# Reading a Nanobody Interface with UBC9, Swap by Swap

The target, the SUMO-conjugating enzyme UBC9: MSGIALSRLAQERKAWRKDHPFGFVAVPTKNPDGTMNLMNWECAIPGKKGTPWEGGLFKLRMLFKDDYPSSPPKCKFEPPLFHPNVYPSGTVCLSILEEDKDWRPAITIKQILLGIQELLNEPNIQDPAQAEAYTIYCQNRVEYEKRVRAQAKKFAPS

The starting binder, a nanobody of 125 residues: QVQLQESGGGLVQPGGSLRLSCAASGFTSGYLMMSWVRQAPGEGREWVSYIYFDDGNTYYADSVKGRFTIARDNVKNTLYLLMDSLKSDDTAVYYCARLVGSDPTGSFFASEYVWGQGTQVTVSS

Predicted starting complex, target first:
């Protein structure tokens, strides 16, 4: 159990609860004994206003390793999304989430969630993670946006 | 299922005061956070204030800090917003919202978001 990872994640939780963006959720899970699990967070990202994603609330899990913040968390949409940079498993492909690319230890959970929100409407065609969404995005933008709007409606909060 | 009912809105002159109430019914223990959100005509929704039930940590938007106070009564399962020194810019529909619900398994993903119907606050001379 890493004291550095737990200390940093406790600080991140305190900062998030003090001031978090409207519509976003980030909450550590509980262990079976009822204690807080700072290594596993349940999050939600609203679709950005003015985009086809608007109205949706997209749930994802953040999983931290013991060497956090040296390594990034794994971010996984549950359920998986139709998006060119989301693997069929739900895992997000984004350079700030890759240790050997743009990850830096100073990057906060808030910055990660805001970055994923931006990725939703700005796919990176250089790093395709799922064939279906990537192919439709490249070949038929009208159909792509129709699929995105249908997905946002499907994941609208009650 | 949890239901939220706002009350206490109305018409008030600038400089006046109002107290909004949000009564929660159903199973309410274990709320992580409850909030007040407002929406002025033609604008998006914004946080006014929220409070975490476990430690009482609070947030106030800069535009209301020092004028508004969020408070709770756990016995009555009621959330309050005490609004003083009201300005015309405070005119909006005010919603009570639970953004993270209680769940016996401790999972947010099994919870539902709950919004009240909203109550109108109008500040005009």
């Amino acid at each position: 159990m890493s004291g550095i990872a737990l200390s940093r994640l406790a600080q991140e939780r305190k900062a998030w609860r003090k001031d978090h963006p409207f519509g976003f959720v980030a909450v550590p899970t509980k262990n079976p004994d009822g204690t807080m699990n700072l290594m596993n967070w349940e999050c939600a990202i609203p679709g950005k206003k003015g985009t086809p994603w608007e109205g949706g609330l997209f749930k994802l899990r953040m999983l931290f390793k013991d060497d956090y913040p040296s390594s990034p968390p794994k971010c996984k949409f549950e359920p998986p999304l139709f998006h060119p940079n989301v693997y069929p498993s739900g895992t997000v492909c984004l350079s700030i989430l890759e240790e050997d690319k743009d990850w830096r230890p100073a990057i906060t959970i808030k910055q990660i969630l805001l970055g994923i929100q931006e990725l939703l409407n700005e796919p990176n065609i250089q790093d395709p993670a799922q064939a279906e969404a990537y192919t439709i995005y490249c070949q038929n933008r009208v159909e792509y946006e129709k699929r995105v709007r249908a997905q946002a409606k499907k994941f609208a909060p009650s | 299922q949890v239901q939220l009912q706002e009350s206490g809105g109305g018409l008030v002159q600038p400089g006046g005061s109002l107290r909004l109430s949000c009564a929660a019914s159903g199973f309410t223990s274990g709320y992580l956070m409850m909030s007040w959100v407002r929406q002025a005509p033609g604008e998006g929704r914004e946080w006014v204030s929220y409070i975490y039930f476990d430690d009482g940590n609070t947030y106030y938007a800069d535009s209301v800090k020092g004028r508004f106070t969020i408070a709770r009564d756990n016995v009555k399962n009621t959330l309050y917003l005490l609004m003083d020194s009201l300005k015309s810019d405070d005119t909006a529909v005010y919603y009570c919202a639970r953004l993270v619900g209680s769940d016996p398994t401790g999972s947010f993903f099994a919870s539902e978001y709950v919004w009240g119907q909203g109550t109108q606050v109008t500040v005009s001379s």

Numbering runs sequentially along each chain and follows no antibody scheme. Every structure and binding outcome here is a computed estimate, with nothing measured.

The site on UBC9 spans a helix bearing Arg13 and Arg17, a loop containing Asp19, His20 and Phe22, and strands carrying Val25, Val27, Glu42 and Lys59. At the start, the binder's CDR2 loop faces the target's helix and loop, framework residues gather around target Phe22, and CDR3 lies against the strands. Each step makes one or more swaps in the best binder so far, called the template, and compares the variant with it.

## Step 1: Tyr52Gln, Asp54Tyr and Phe108Lys

Would a variant with Tyr52Gln, Asp54Tyr and Phe108Lys outcompete the template for UBC9?

Result: No, it is predicted to lose by a wide margin. In the template's CDR2, Tyr52 rests against target Arg17, and Asp54 forms salt bridges with target Arg13 and Arg17. Phe108, in CDR3, only grazes target Glu42. The variant cannot be placed reliably on the target. Losing an acid beside these arginines may be costly, but no single swap can take the blame. The template stays.

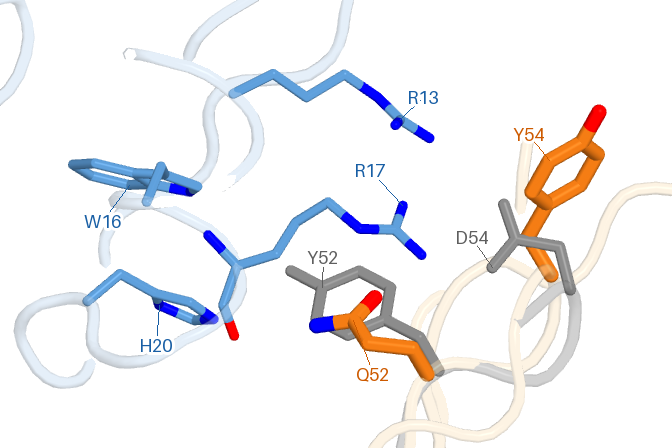
Tyr52Gln and Asp54Tyr are overlaid on the template's pose, with old side chains gray, new ones orange, and target Arg13, Trp16, Arg17 and His20 blue. Only one of the repeated predictions is pictured each time, with dashes for its possible hydrogen bonds; some don't hold up in repeat predictions, and the text doesn't count them.

## Step 2: Asp55Tyr

What is the expected binding outcome of Asp55Tyr?

Result: Binding is expected to be greatly diminished. Asp55, in CDR2, pairs its negative charge with target Arg17. Tyrosine is neutral and much larger, and no dependable complex emerges with it. The missing salt bridge is a likely cause, though added bulk could also matter. We keep Asp55.

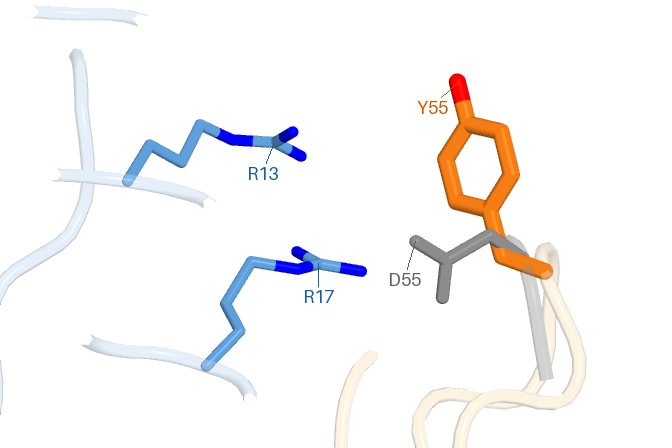
Asp55Tyr is overlaid on the template's pose beside target Arg13 and Arg17.

## Step 3: Asp55Trp

Does Asp55Trp give UBC9 a stronger partner than the template?

Result: No, the prediction is a far weaker one. An indole ring can stack against arginine, but it cannot reproduce the charge pairing between Asp55 and target Arg17. The variant's position on the target is unresolved, so we have no evidence of such stacking. The template is unchanged.

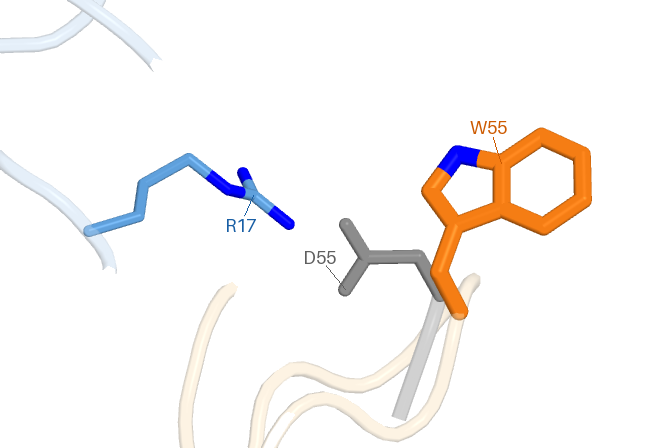
Asp55Trp is laid onto the template's pose next to target Arg17.

## Step 4: Tyr59Arg

Can you tell whether Tyr59Arg improves this binder's affinity?

Result: Yes, predicted affinity improves. Tyr59, in CDR2, simply leans on target Asp19. Arginine makes a salt bridge with that acid, hydrogen-bonds to the backbone of target His20 and lies against target Phe22. A long, positive side chain seems well suited to a loop offering both a carboxylate and backbone oxygens.

Nearby contacts shift too. Binder Trp47, Tyr50 and Tyr52 gain contacts with target Gly23, Phe22 and His20, respectively. Binder Val37 and Arg45 leave target Phe22, and Trp47 loses its hydrogen bond to the target's His20 backbone. Arg59 joins the template.

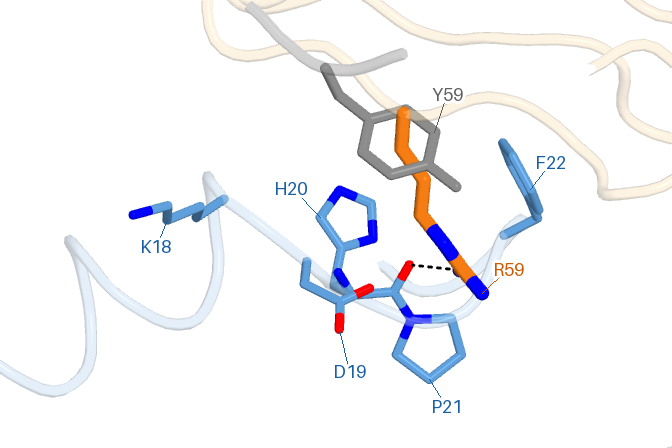
Tyr59Arg is shown with target Lys18, Asp19, His20, Pro21 and Phe22.

## Step 5: Asp55Gln

Does Asp55Gln compromise binding?

Result: Yes, modelled binding is severely compromised. Glutamine can form hydrogen bonds, but it lacks the charge that Asp55 offers target Arg17, and the variant finds no convincing fit. Since a polar amide fails as the aromatic rings do, ring bulk alone is an unlikely explanation. Asp55 remains.

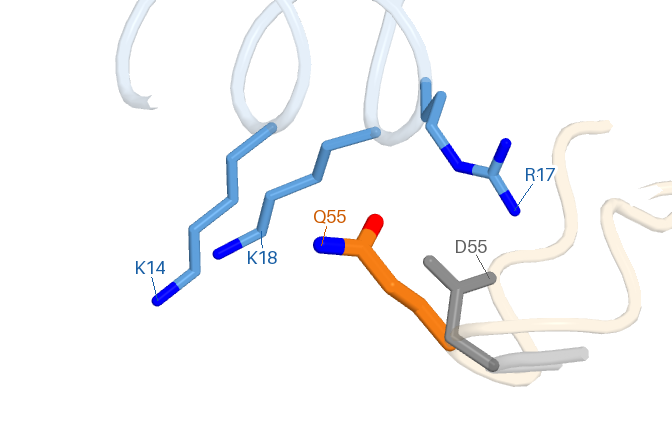
Asp55Gln is superimposed on the template's pose near target Lys14, Arg17 and Lys18.

## Step 6: Asp54Tyr, Arg59Trp and Asp103Gly

Would Asp54Tyr, Arg59Trp and Asp103Gly together beat the template?

Result: No, the variant is predicted to fall far behind. It gives up the salt bridges from binder Asp54 to target Arg17 and from binder Arg59 to target Asp19. Asp103, in CDR3, has no lasting target contact to lose. The lost charge pairs are natural suspects, but the swaps come together and the resulting complex is too uncertain to read. None is carried forward.

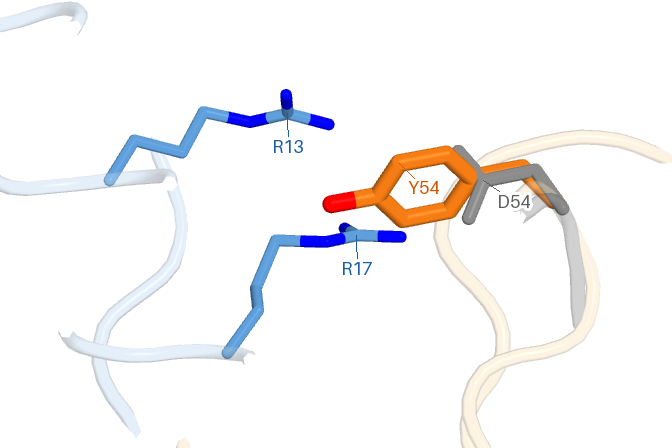
Asp54Tyr is drawn on the template's pose with target Arg13 and Arg17.

## Step 7: Tyr113Glu

What should we expect Tyr113Glu to do to binding?

Result: Computed binding falls sharply. In the current template, Tyr113 of CDR3 sits against target Leu57, a hydrophobic strand residue. Glutamate would bring a charge to that nonpolar surface, where shedding its water is probably costly. This remains an inference, because the variant has no trustworthy placement. The template stands.

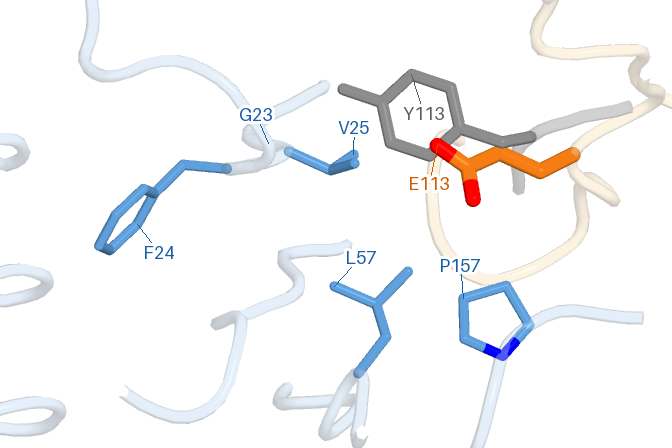
Tyr113Glu is overlaid on the template's pose among target Gly23, Phe24, Val25, Leu57 and Pro157.

## Step 8: Tyr50His

Would UBC9 find a stronger partner in the Tyr50His variant?

Result: No, a much weaker one is predicted. Tyr50, in CDR2, hydrogen-bonds to the target backbone at Arg17 and His20 while its ring presses against target His20 and Phe22. Histidine is shorter and more polar, so it may be unable to do both jobs. Its own contacts cannot be established, and we retain Tyr50.

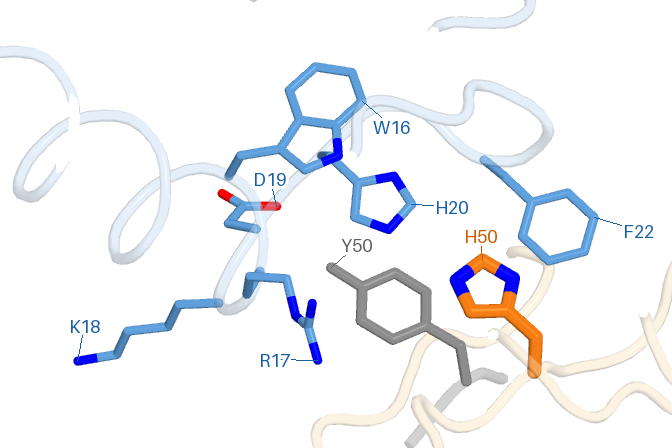
Tyr50His appears with target Trp16, Arg17, Lys18, Asp19, His20 and Phe22.

## Step 9: Tyr113Ile

Does Tyr113Ile improve affinity for the target?

Result: Yes, modelled affinity improves. Where tyrosine meets target Leu57, isoleucine settles against target Pro157. Elsewhere in CDR3, Phe108 gains contact with target Val27, and the backbone of Phe109 gains a hydrogen bond to target Glu42. A smaller hydrophobic residue may let the whole loop seat better, without the charge that glutamate brings. Ile113 enters the template.

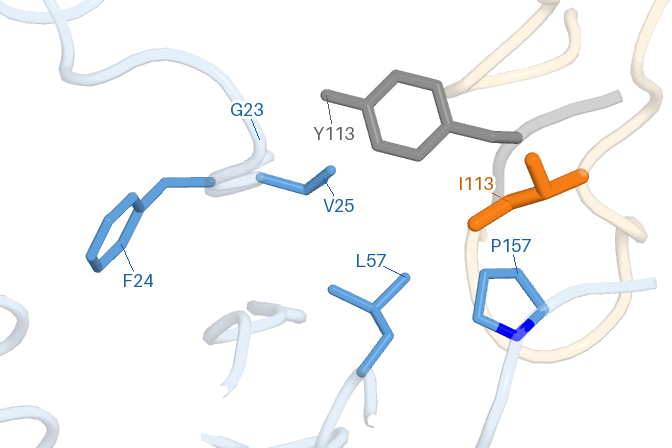
Tyr113Ile is shown among target Gly23, Phe24, Val25, Leu57 and Pro157.

## Step 10: Tyr52Ile

Is binding compromised by Tyr52Ile?

Result: Yes, the predicted loss is large. Tyr52 of CDR2 lies against target Arg17 and His20 and also hydrogen-bonds to that histidine. Isoleucine has neither a flat ring nor a hydroxyl, and the variant yields no credible bound arrangement. Hydrophobicity alone appears insufficient here, so Tyr52 stays.

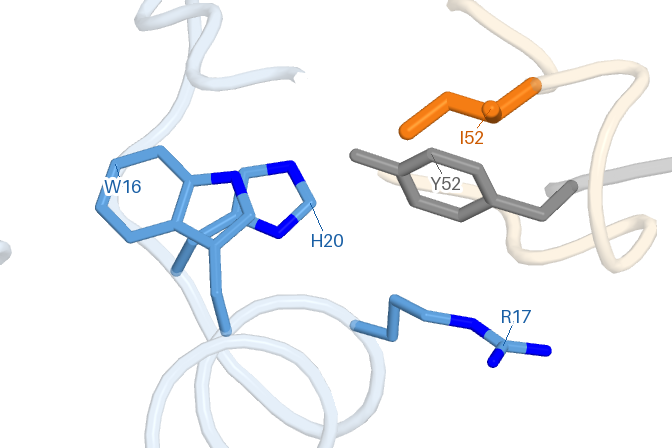
Tyr52Ile is pictured beside target Trp16, Arg17 and His20.

## Step 11: Asp55Val

Would the Asp55Val variant outcompete the template?

Result: No, it is expected to lose heavily. Valine is close to aspartate in size but cannot form the salt bridge with target Arg17, and how the variant would dock is unclear. Aromatic, polar and small aliphatic replacements all fare badly, which points to the missing negative charge. We keep the template.

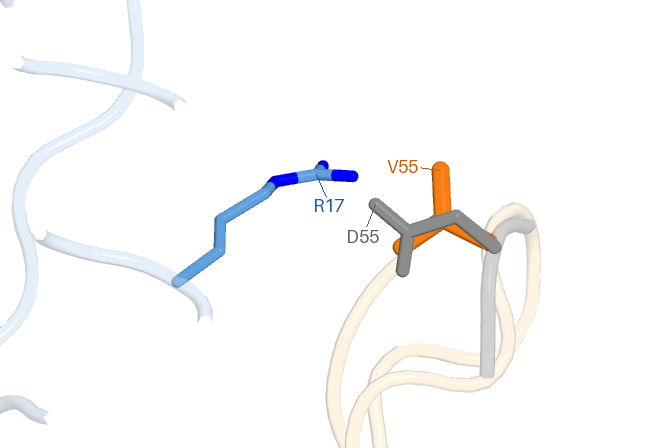
Asp55Val is laid onto the template's pose beside target Arg17.

## Step 12: Asp54Gly

What binding outcome would you expect from Asp54Gly?

Result: Predicted binding is greatly diminished. Glycine removes the CDR2 carboxylate that pairs with target Arg17 and may also loosen the loop. No well-defined complex is obtained. With position 54 now changed alone, we see that it matters even when the neighbouring Asp55 is present. Asp54 is retained.

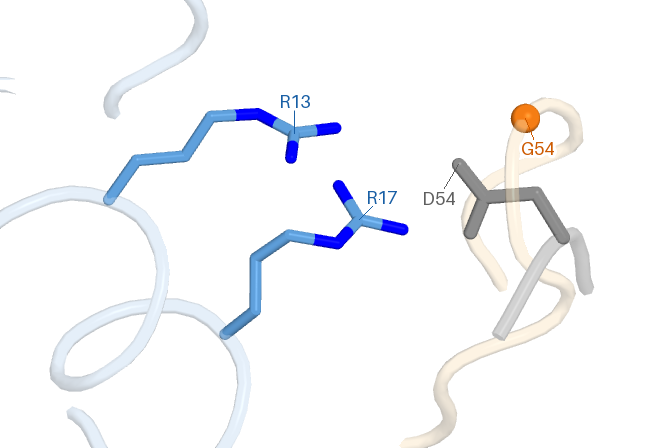
Asp54Gly is shown with target Arg13 and Arg17.

## Step 13: Asn57Ser

Does Asn57Ser offer UBC9 a stronger partner?

Result: No, the prediction is a roughly equivalent one. Asn57, in CDR2, touches target Arg17 and Lys18. The smaller serine keeps only the arginine contact, while binder Asp54 picks up a salt bridge with target Arg13. These changes may offset each other, or neither may matter much. The template keeps Asn57.

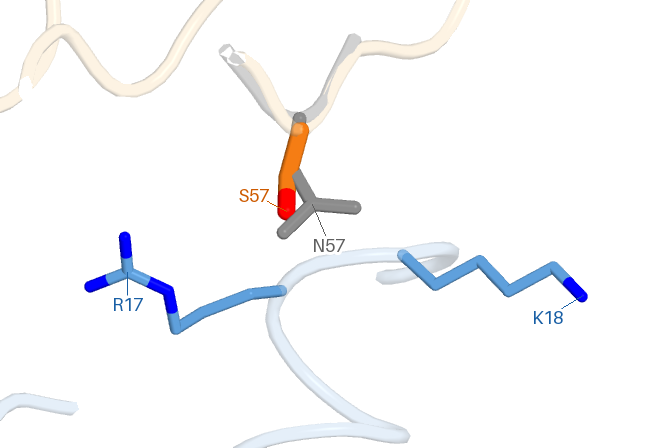
Asn57Ser appears next to target Arg17 and Lys18.

## Step 14: Asp54Glu

Would you say that Asp54Glu improves affinity?

Result: No, computed affinity drops steeply. Glutamate preserves the charge that Asp54 presents to target Arg17 and adds just one methylene group, yet the variant cannot be positioned with any certainty. Charge alone does not explain this. Aspartate's shorter reach, or its influence on the shape of CDR2, may be what suits the site. Asp54 stays.

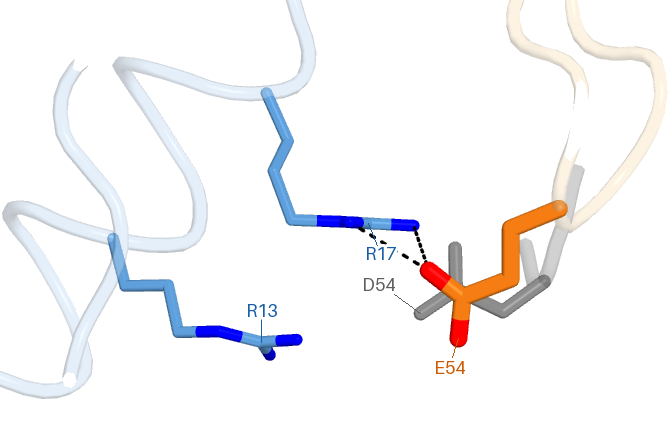
Asp54Glu is drawn beside target Arg13 and Arg17.

## Step 15: Met33Gln, Leu99Trp and Gly101Ser

Do Met33Gln, Leu99Trp and Gly101Ser together compromise binding?

Result: They don't; they are predicted to strengthen it. In CDR1, Met33 rests on target His20, whereas the amide of Gln33 hydrogen-bonds to it. In CDR3, Leu99 has no persistent target contact, but the larger Trp99 reaches the nonpolar target Leu57. Binder position 101 makes no consistent contact as either glycine or serine.

In addition, binder Tyr31 now meets target Val25 and Val27, and binder Arg59 presses against target His20. The new hydrogen bond and hydrophobic contacts could all help, but we cannot divide the credit among the swaps. All three pass into the template.

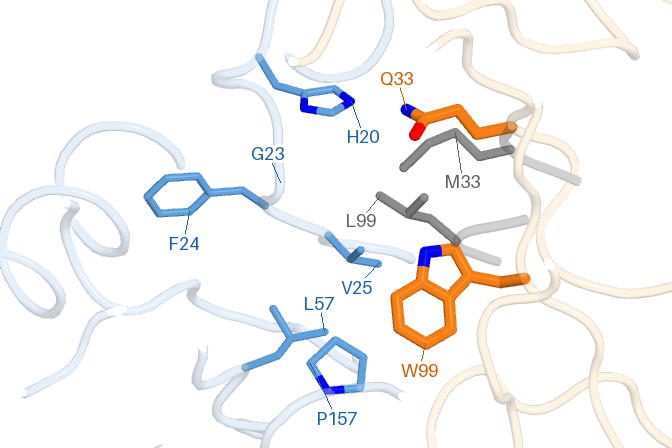
Met33Gln and Leu99Trp are shown with target His20, Gly23, Phe24, Val25, Leu57 and Pro157.

## Step 16: Phe108Val

Would the Phe108Val variant win UBC9 away from the template?

Result: No, it is predicted to lose. Phe108 of CDR3 now covers target Val25, Val27, Glu42 and Ala44, and its backbone hydrogen-bonds to that glutamate. Valine keeps all but the Ala44 contact, while binder Phe109 loses its backbone hydrogen bond to target Glu42.

There are gains as well: the backbones of binder Val108 and Ser111 hydrogen-bond to target Lys59, and binder Trp99 reaches target Val25. The contacts alone therefore do not settle the matter, though the broad ring may cover the strands more fully. We keep Phe108.

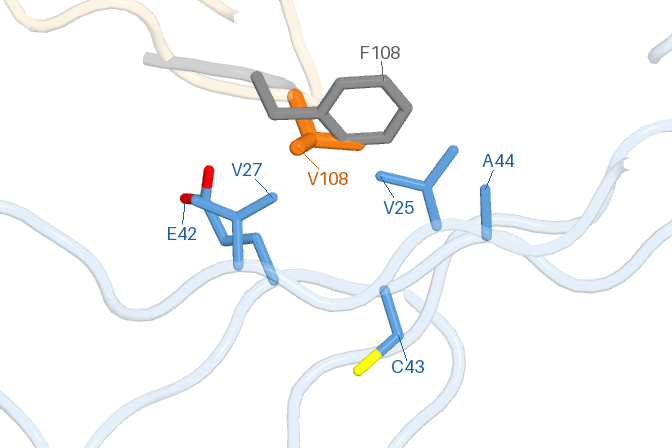
Phe108Val is pictured with target Val25, Val27, Glu42, Cys43 and Ala44.

## Step 17: Ile113Thr

What is the expected effect of Ile113Thr on binding?

Result: Binding is expected to diminish. In this template, Ile113 of CDR3 only brushes target Pro157 and Ser158, and threonine holds no stable contact. So light a touch hardly explains the loss, although a preference for nonpolar side chains would also fit the glutamate result. Ile113 remains.

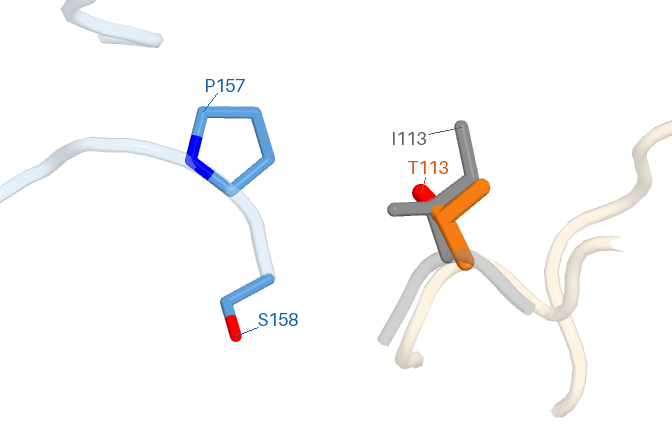
Ile113Thr is shown near target Pro157 and Ser158.

## The final design and what UBC9 wants

The best design is the template from step 15: QVQLQESGGGLVQPGGSLRLSCAASGFTSGYLQMSWVRQAPGEGREWVSYIYFDDGNTRYADSVKGRFTIARDNVKNTLYLLMDSLKSDDTAVYYCARWVSSDPTGSFFASEIVWGQGTQVTVSS

It carries Met33Gln, Tyr59Arg, Leu99Trp, Gly101Ser and Tyr113Ile. It is predicted to bind far better than the starting nanobody, and its interface is modelled with confidence.

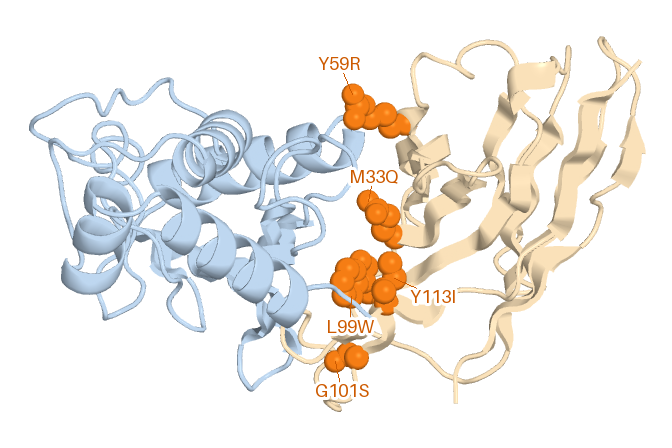
The whole final complex shows UBC9 in pale blue and the binder in pale orange, with side chains that differ from the start as orange spheres.

Facing target Arg17, the predictions favor aspartate at both binder positions 54 and 55. Around target Asp19, His20 and Phe22, they favor arginine at binder position 59 and tyrosines at 50 and 52, which combine ring contacts with hydrogen bonds. Binder position 57 accepts asparagine or serine.

In CDR3, they favor a broad ring at 108 over the target's strands and a compact hydrophobic residue at 113. Binder Gln33, Trp99 and Ser101 are supported only as a set. Binder Tyr31, Trp47, Ser107 and Phe109 also contact the target, but no swap tests them.

The predictions argue against neutralizing either CDR2 aspartate, lengthening Asp54, trading Tyr50, Tyr52 or Phe108 for the smaller side chains tried, or placing an acidic or small polar residue at binder position 113.